The target is a bacterial DUF4440 domain-containing protein.

Target sequence: MDTSNEAQVRELIASWTHAVRSKDRDALLACHTDDVVLFDVIPPLQIQGLEAYRQQWELFFAVDPGGPGSFELTDLHVSTGDTIAFAHALLKVAGSTARLTLGCRKLDGKWLIAHEHHSFSSK

Starting minibinder: LDIVDAFEAISALNRLKEAAKAAGDEEGYEYYKKRFDKLASLMKDYMRDGSEESERKLEDFLQ

Modelled complex:
Amino acid sequence: MDTSNEAQVRELIASWTHAVRSKDRDALLACHTDDVVLFDVIPPLQIQGLEAYRQQWELFFAVDPGGPGSFELTDLHVSTGDTIAFAHALLKVAGSTARLTLGCRKLDGKWLIAHEHHSFSSK
Amino acid sequence: LDIVDAFEAISALNRLKEAAKAAGDEEGYEYYKKRFDKLASLMKDYMRDGSEESERKLEDFLQ
């Protein structure tokens, strides 16, 4: 059902943001495919795989104060098919706003993030 | 202040710190670690409250 798939993708995204706010590395990685690709706002050009993904997020955790309102999504839109979905939102990070795009796949009945793209508008 | 410049700087410091560690360069490691830790602290302060003072301190560090 389309409603069931969209609800599951929205729950996945909520689980991901919760893991970030709680700095729960294991829960964070569990939201992603083994071959996840991240396009981050900083080098390198792309991040491939769970170990590289973990390492990149340690940089964020080193500078993120946390607290109320940290890492919040607004204007979240989710488009789903049966096995592929994409989503986009604005991401509030301690007073800054980034653009977020997620690509998701359904594998063995479970929705996972396969692609994650963070960007700011140009200076 | 462009927060992306700060993220690029801390990423670069982390890479230099880890390269020094891998090379057994203890003096280089301590130098880059100190700068990494200082920048991380300044970024956390700025991201927490966005004050003119926290922004100025971060800008001064970044040059």

Every structure and binding effect described here is predicted by computation rather than measured.

The first mutant, E8->R + F36->N, is a poorer predicted binder than the starting design. On binder helix 1, E8 lies against target I42 and P43, and arginine keeps only I42. On helix 2, F36 covers target L59 and A62, whereas the small, polar asparagine finds no steady partner. Binder F7 also loses target I42, so reduced nonpolar packing is the likely cause.

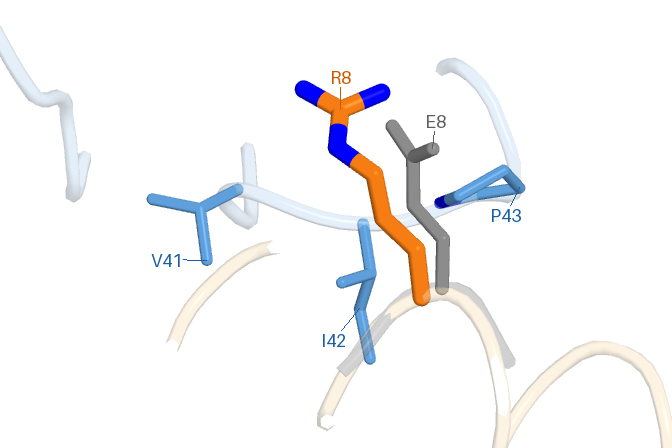
E8->R beside target V41, I42 and P43, with the old side chain gray, the new one orange and the target residues blue. Here and below, any dashes link polar atoms that lie close in one sampled model; the discussion ignores those that don't recur across predictions.

D5->E + A40->G + R48->M, again made on the starting design, gives a predicted loss. Binder position 5 has no steady contact either way, and methionine keeps the contact R48 makes with target P65. Glycine gives up a light touch on target A62, which binder F36 also loses. Glycine may loosen helix 2, though its effect is not isolated.

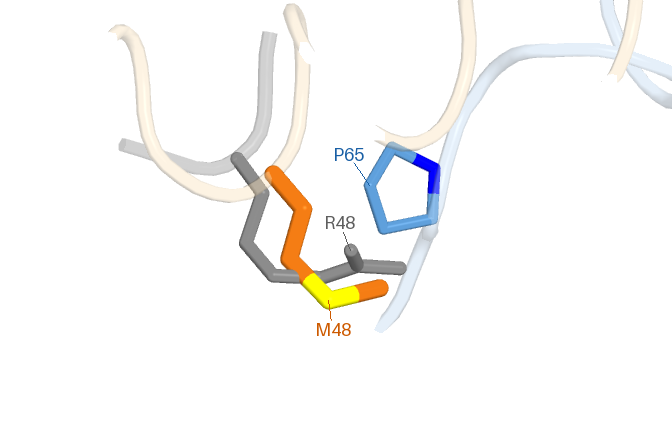
R48->M next to target P65.

With D2->E + N14->D + F36->A, predicted affinity is lower. Binder D2, in the N-terminal loop, forms a salt bridge with target K123 that glutamate fails to keep despite its identical charge. The other edits remove the packing of N14 on target L59 and of F36 on L59 and A62. Binder I10 picks up L59, apparently without making up the difference.

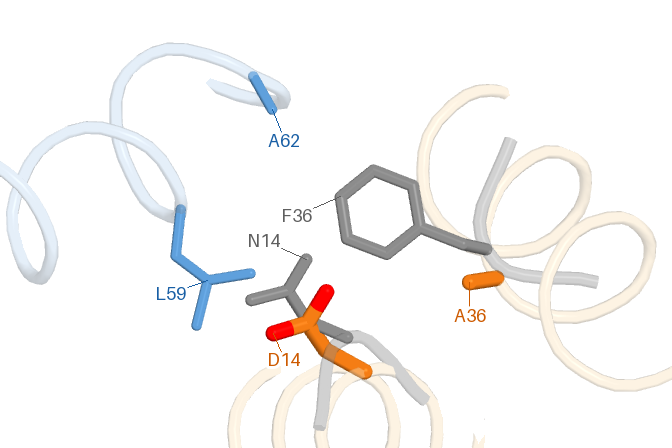
F36->A and N14->D with target L59 and A62.

A40->I + M43->Y + K44->I + R48->G brings a large predicted loss. In the parent sequence, these helix 2 residues line the target stretch from A62 to P65. The mutant cannot be placed reliably, so there are no new contacts to read. Bulkier residues at 40 and 43 could plausibly crowd target V63.

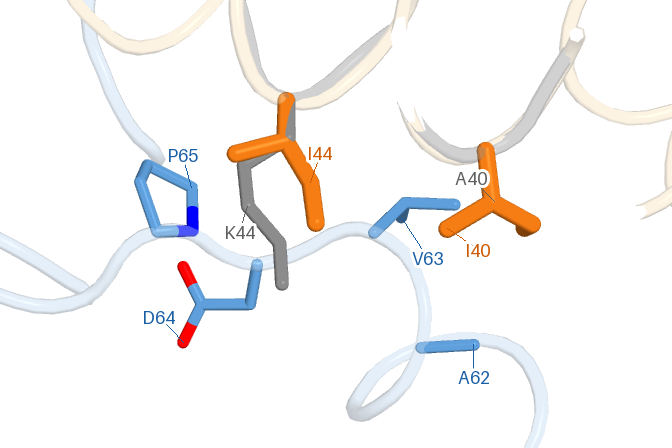
K44->I and A40->I laid onto the parent's pose, near target A62, V63, D64 and P65.

I3->L + E8->M + A40->G + R48->Y makes a poorer predicted binder. Position 3 trades a graze of target S96 for packing on V93, and M8 retains target I42 and P43. However, Y48 only skims target P65, and binder M47 loses that proline too, while F7 loses target I42. As in the earlier G40 mutant, F36 comes off target A62, which hints that the alanine methyl helps seat helix 2.

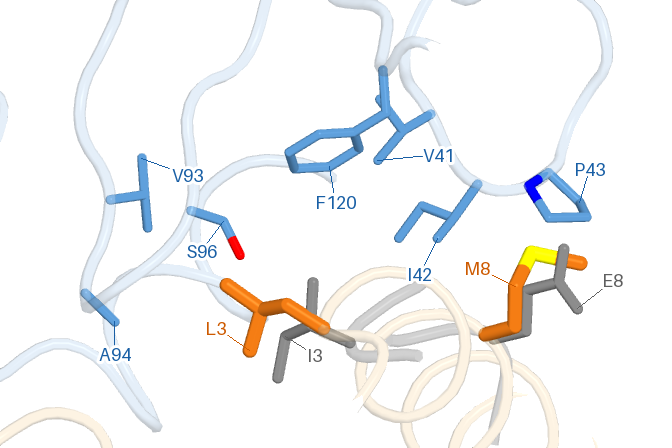
E8->M and I3->L among target V41, I42, P43, V93, A94, S96 and F120.

For V4->P + D5->Y + I10->E + K44->S, predicted affinity is far lower. No dependable pose emerges. In the parent sequence, V4 rests on target F120, I10 grazes V63, K44 lies along V63 and D64, and D5 has no steady partner. Proline may disturb the start of helix 1, and E10 would bring a charge close to a nonpolar surface.

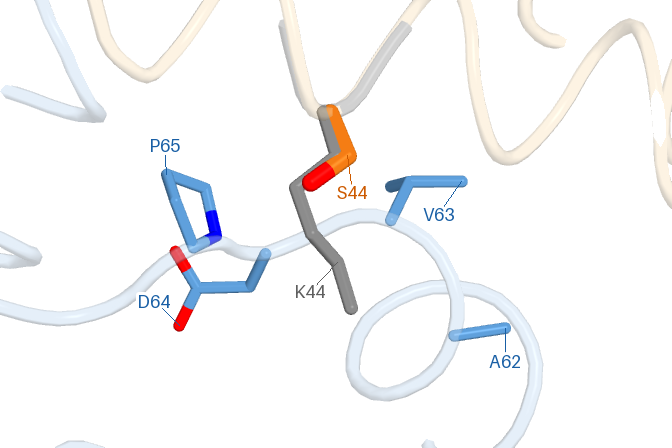
K44->S laid onto the parent's pose, beside target A62, V63, D64 and P65.

D2->N + I3->V + F36->W + M47->K is a much poorer predicted binder. Its placement is uncertain, so only the old contacts offer clues. Asparagine removes the charge that pairs with target K123, tryptophan may be too large against target L59 and A62, and lysine puts a charge where M47 sits among target V63, P65 and A94.

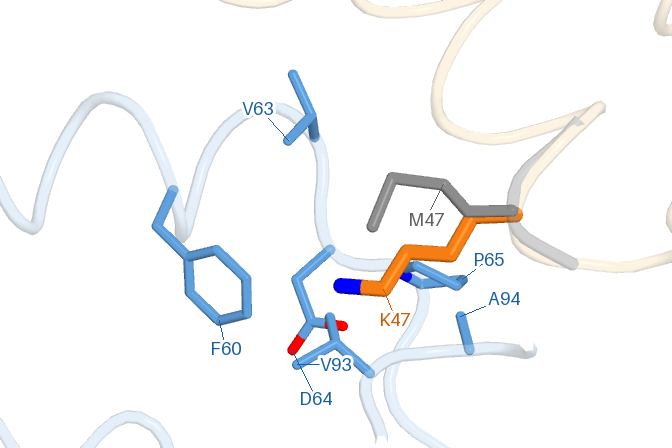
M47->K laid onto the parent's pose, with target F60, V63, D64, P65, V93 and A94.

M43->E + M47->F gives a predicted gain and becomes the parent sequence. Both helix 2 positions keep their target partners: V63 for position 43, and V63, P65 and A94 for position 47. Binder I3 now packs against target A94, and A40 against target A62. A rigid aromatic ring may fill this nonpolar site better than methionine, although the two edits are not separated here.

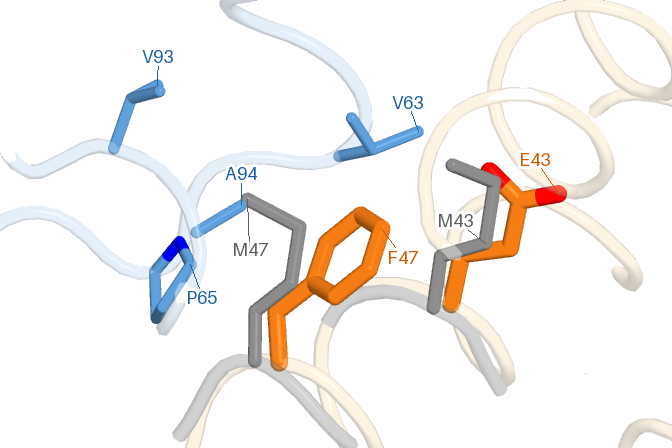
M47->F and M43->E with target V63, P65, V93 and A94.

V4->Q + E8->D + S11->G + E43->M raises predicted affinity. Glutamine keeps valine's packing on target F120 and adds a hydrogen bond to the backbone of target V41, which a valine side chain cannot make. D8 and G11 only brush the target's V41 to P43 loop, and the restored M43 still meets V63. The smaller residues may let helix 1 settle closer: binder F7 exchanges target V63 for V41 and F120, and I10 gains target I42. All four edits carry forward.

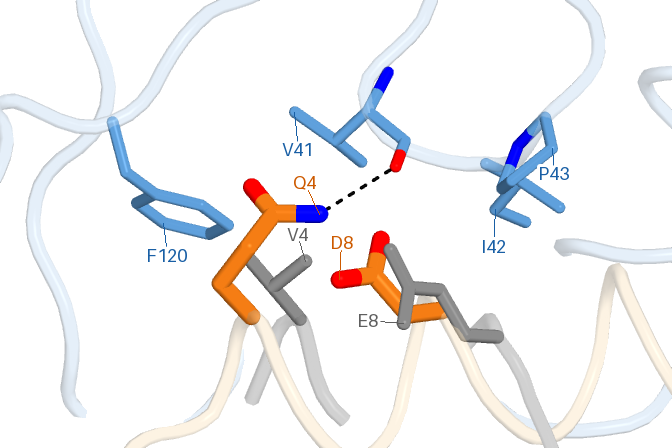
V4->Q and E8->D beside target V41, I42, P43 and F120.

Against this new parent sequence, D8->I + I10->L is a predicted loss. Position 8 remains at the fringe of target V41 and P43, so the added hydrophobic surface finds little to cover. At position 10, leucine keeps target V63 but swaps I42 for L59. Losing I42 may matter, but the isoleucine at 8 could equally be responsible.

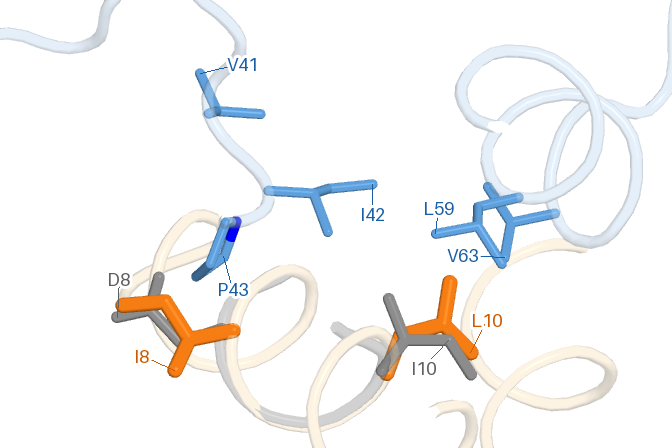
I10->L and D8->I with target V41, I42, P43, L59 and V63.

D2->Q + D8->L + K44->S lowers predicted affinity. Neutral glutamine loses the salt bridge to target K123. Serine hydrogen-bonds to the backbone of target V63 but gives up lysine's packing along V63, D64 and P65. Binder L8 gains target P43, and F7, Y46 and F47 add contacts at target V93 or A94, while I10 and F36 lose packing. The new contacts seem not to repay the lost ones.

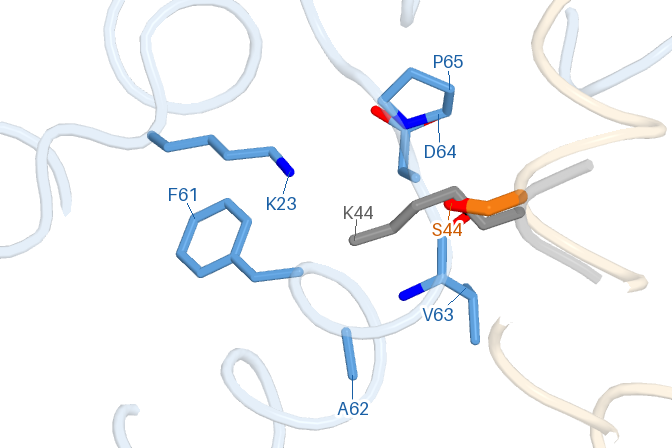
K44->S near target K23, F61, A62, V63, D64 and P65.

The mutant Q4->M + D5->E + I10->L + A40->S is a poorer predicted binder. Methionine still lies on target F120 but lacks the amide that bonds to V41, and L10 only skims target I42, L59 and V63. S40 keeps target A62, and E5 has no steady partner. Binder I3 also loses F120, so a looser hold by helix 1 is a reasonable reading.

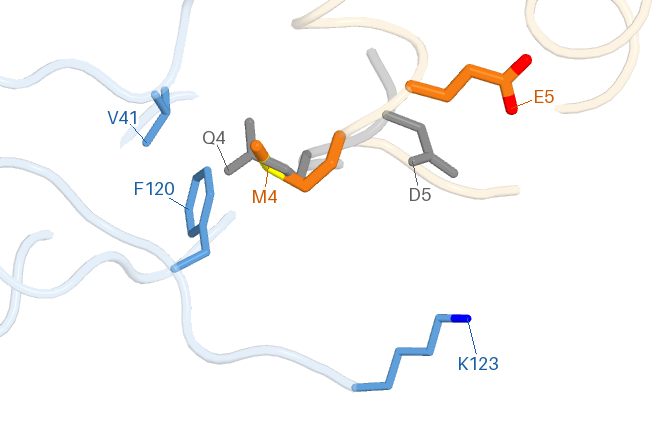
Q4->M and D5->E with target V41, F120 and K123.

I10->L + N14->H + D49->V + S54->N leaves predicted affinity about the same, and the parent sequence stays. Leucine holds target V63 without I42, and histidine takes over asparagine's contact with target L59. Binder positions 49 and 54, on helices 2 and 3, have no steady target contact before or after. Leucine at 10 is therefore tolerable in some company, which cautions against blaming it alone for the earlier losses.

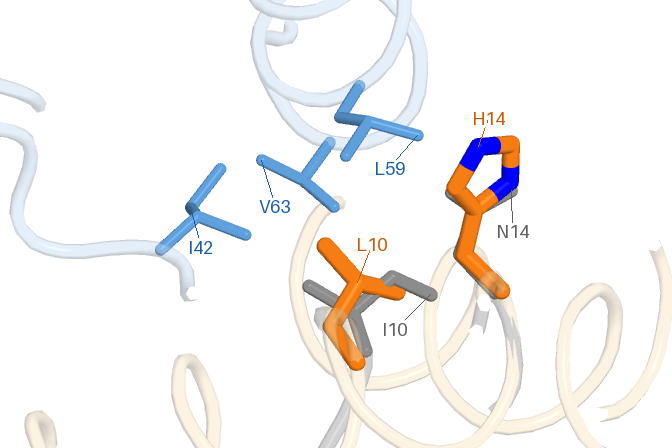
I10->L and N14->H beside target I42, L59 and V63.

N14->S + K44->V + F47->V is also roughly neutral for predicted binding and is not kept. S14 retreats to a light touch on target L59, V44 keeps only target V63, and V47 holds P65 and A94 without V63. Removing binder K44 from near target K23 may relieve some charge repulsion, but the contacts do not clearly explain why so much trimming costs so little.

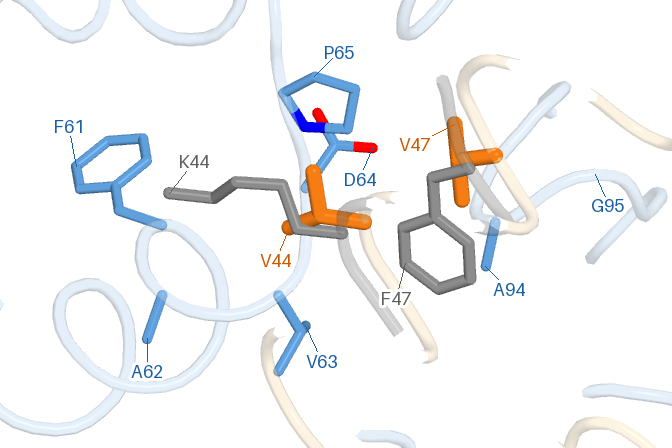
K44->V and F47->V with target F61, A62, V63, D64, P65, A94 and G95.

I10->E + N14->Q produces a large predicted loss. In the parent sequence, I10 sits between target I42 and V63 and N14 meets L59, while the mutant has no trustworthy pose. Position 14 has accepted histidine and serine, and both E10 mutants fare badly, so burying a carboxylate between nonpolar side chains is the likelier problem.

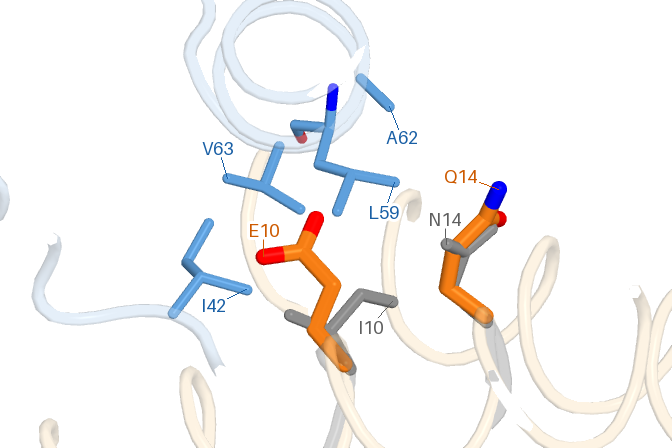
I10->E and N14->Q laid onto the parent's pose, near target I42, L59, A62 and V63.

I3->V + I10->V + A12->E is a better predicted binder and becomes the parent sequence. V3 keeps target F120, V10 keeps target I42 and V63, and position 12 has no steady target contact either way. These unchanged partners do not explain the gain. Valine may offer the same branched, nonpolar shape with an easier fit, or E12 may favor the binder's own helix.

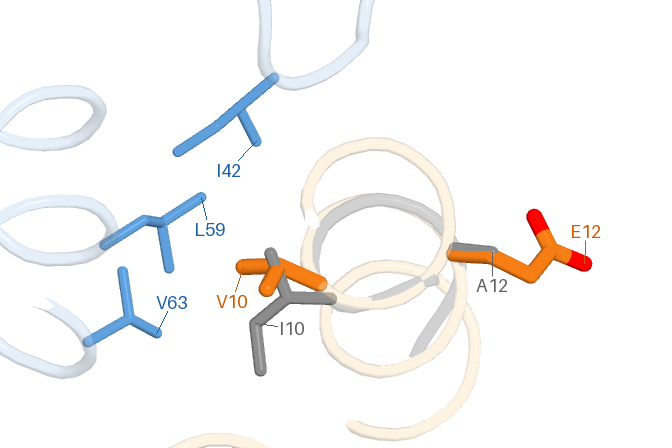
I10->V and A12->E with target I42, L59 and V63.

With V3->H + F7->M + N14->I + F36->L, predicted affinity falls sharply. The binder can no longer be positioned with confidence. In the parent sequence, F7 nestles among target V41, I42, F60, A94 and F120, with V3 also on F120, while N14 and F36 share target L59. Removing both aromatic rings probably takes away much of the shape match.

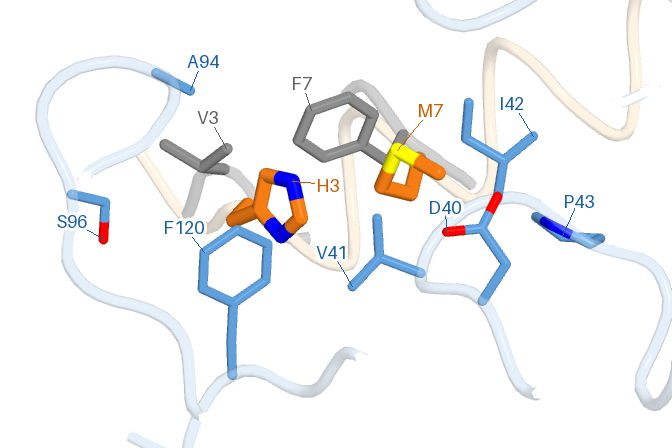
F7->M and V3->H laid onto the parent's pose, among target D40, V41, I42, P43, A94, S96 and F120.

D2->R + F7->L + M43->T + K44->M is a far poorer predicted binder. Arginine reverses the charge that pairs with target K123 and merely grazes S122. Leucine keeps target V41, I42 and F120 but does not reach F60 or A94, and binder V10 loses I42. T43 and M44 retain their target partners, which points toward the broken salt bridge and the underfilled pocket.

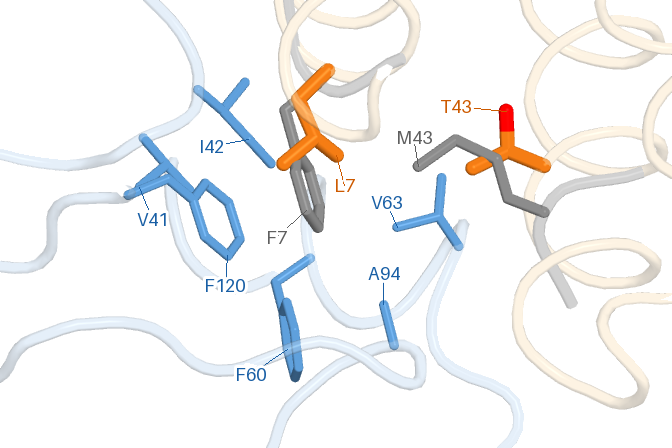
F7->L and M43->T with target V41, I42, F60, V63, A94 and F120.

F7->Q + R48->W results in a predicted loss. The binder adopts a different pose, with polar Q7 out of the pocket and against target P43 and P44. Where R48 only brushes target P65, W48 packs among V41, I42, F60, V93, A94, S96 and F120 and hydrogen-bonds to S96. The pocket seems to attract an aromatic ring even from another helix, but this arrangement does not match the parent's.

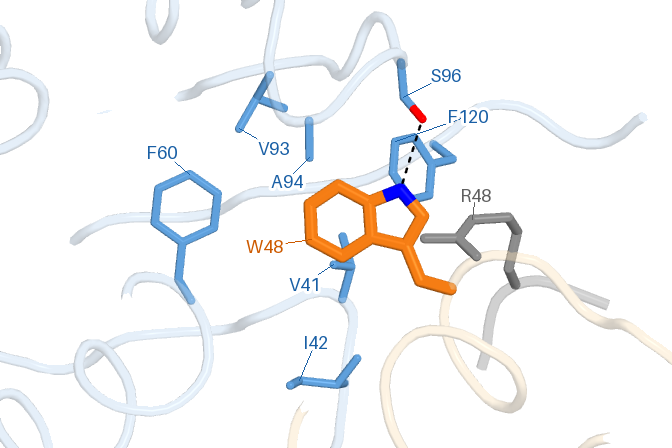
R48->W with the old binder laid onto the new pose, among target V41, I42, F60, V93, A94, S96 and F120.

The best design overall carries I3->V + V4->Q + E8->D + I10->V + S11->G + A12->E + M47->F. It is a far better predicted binder than the start, and its interface is modelled with confidence.

Final sequence: LDVQDAFDAVGELNRLKEAAKAAGDEEGYEYYKKRFDKLASLMKDYFRDGSEESERKLEDFLQ

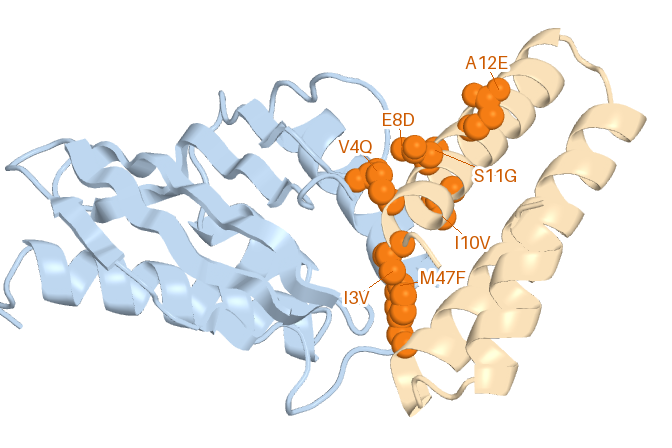
The whole final complex, with the target pale blue, the binder pale orange and the side chains that differ from the start as orange spheres.

The predictions favor a binder that lays two helices across a mostly nonpolar surface, though the evidence for each position comes from combined edits. On helix 1, they favor phenylalanine at 7 in the pocket formed by target V41, I42, F60, A94 and F120. Compact hydrophobic residues flank it, at 3 against target F120 and at 10 between I42 and V63. Two polar contacts secure the edge: aspartate at 2 pairs with target K123, and glutamine at 4 bonds to the V41 backbone. Small residues at 8 and 11 appear to suit the neighboring target loop.

On helix 2, the favored set is phenylalanine at 36 over target L59 and A62, alanine at 40 and methionine at 43 beside V63, lysine at 44 along V63 to P65, and a hydrophobic residue such as phenylalanine at 47 against P65 and A94. Binder positions 14, 43, 44 and 47 allow some variation. The changes to avoid, going by the predicted losses, are replacing D2, F7 or F36, putting a charge at 10 or 47, and moving to glycine or a bulky side chain at 40.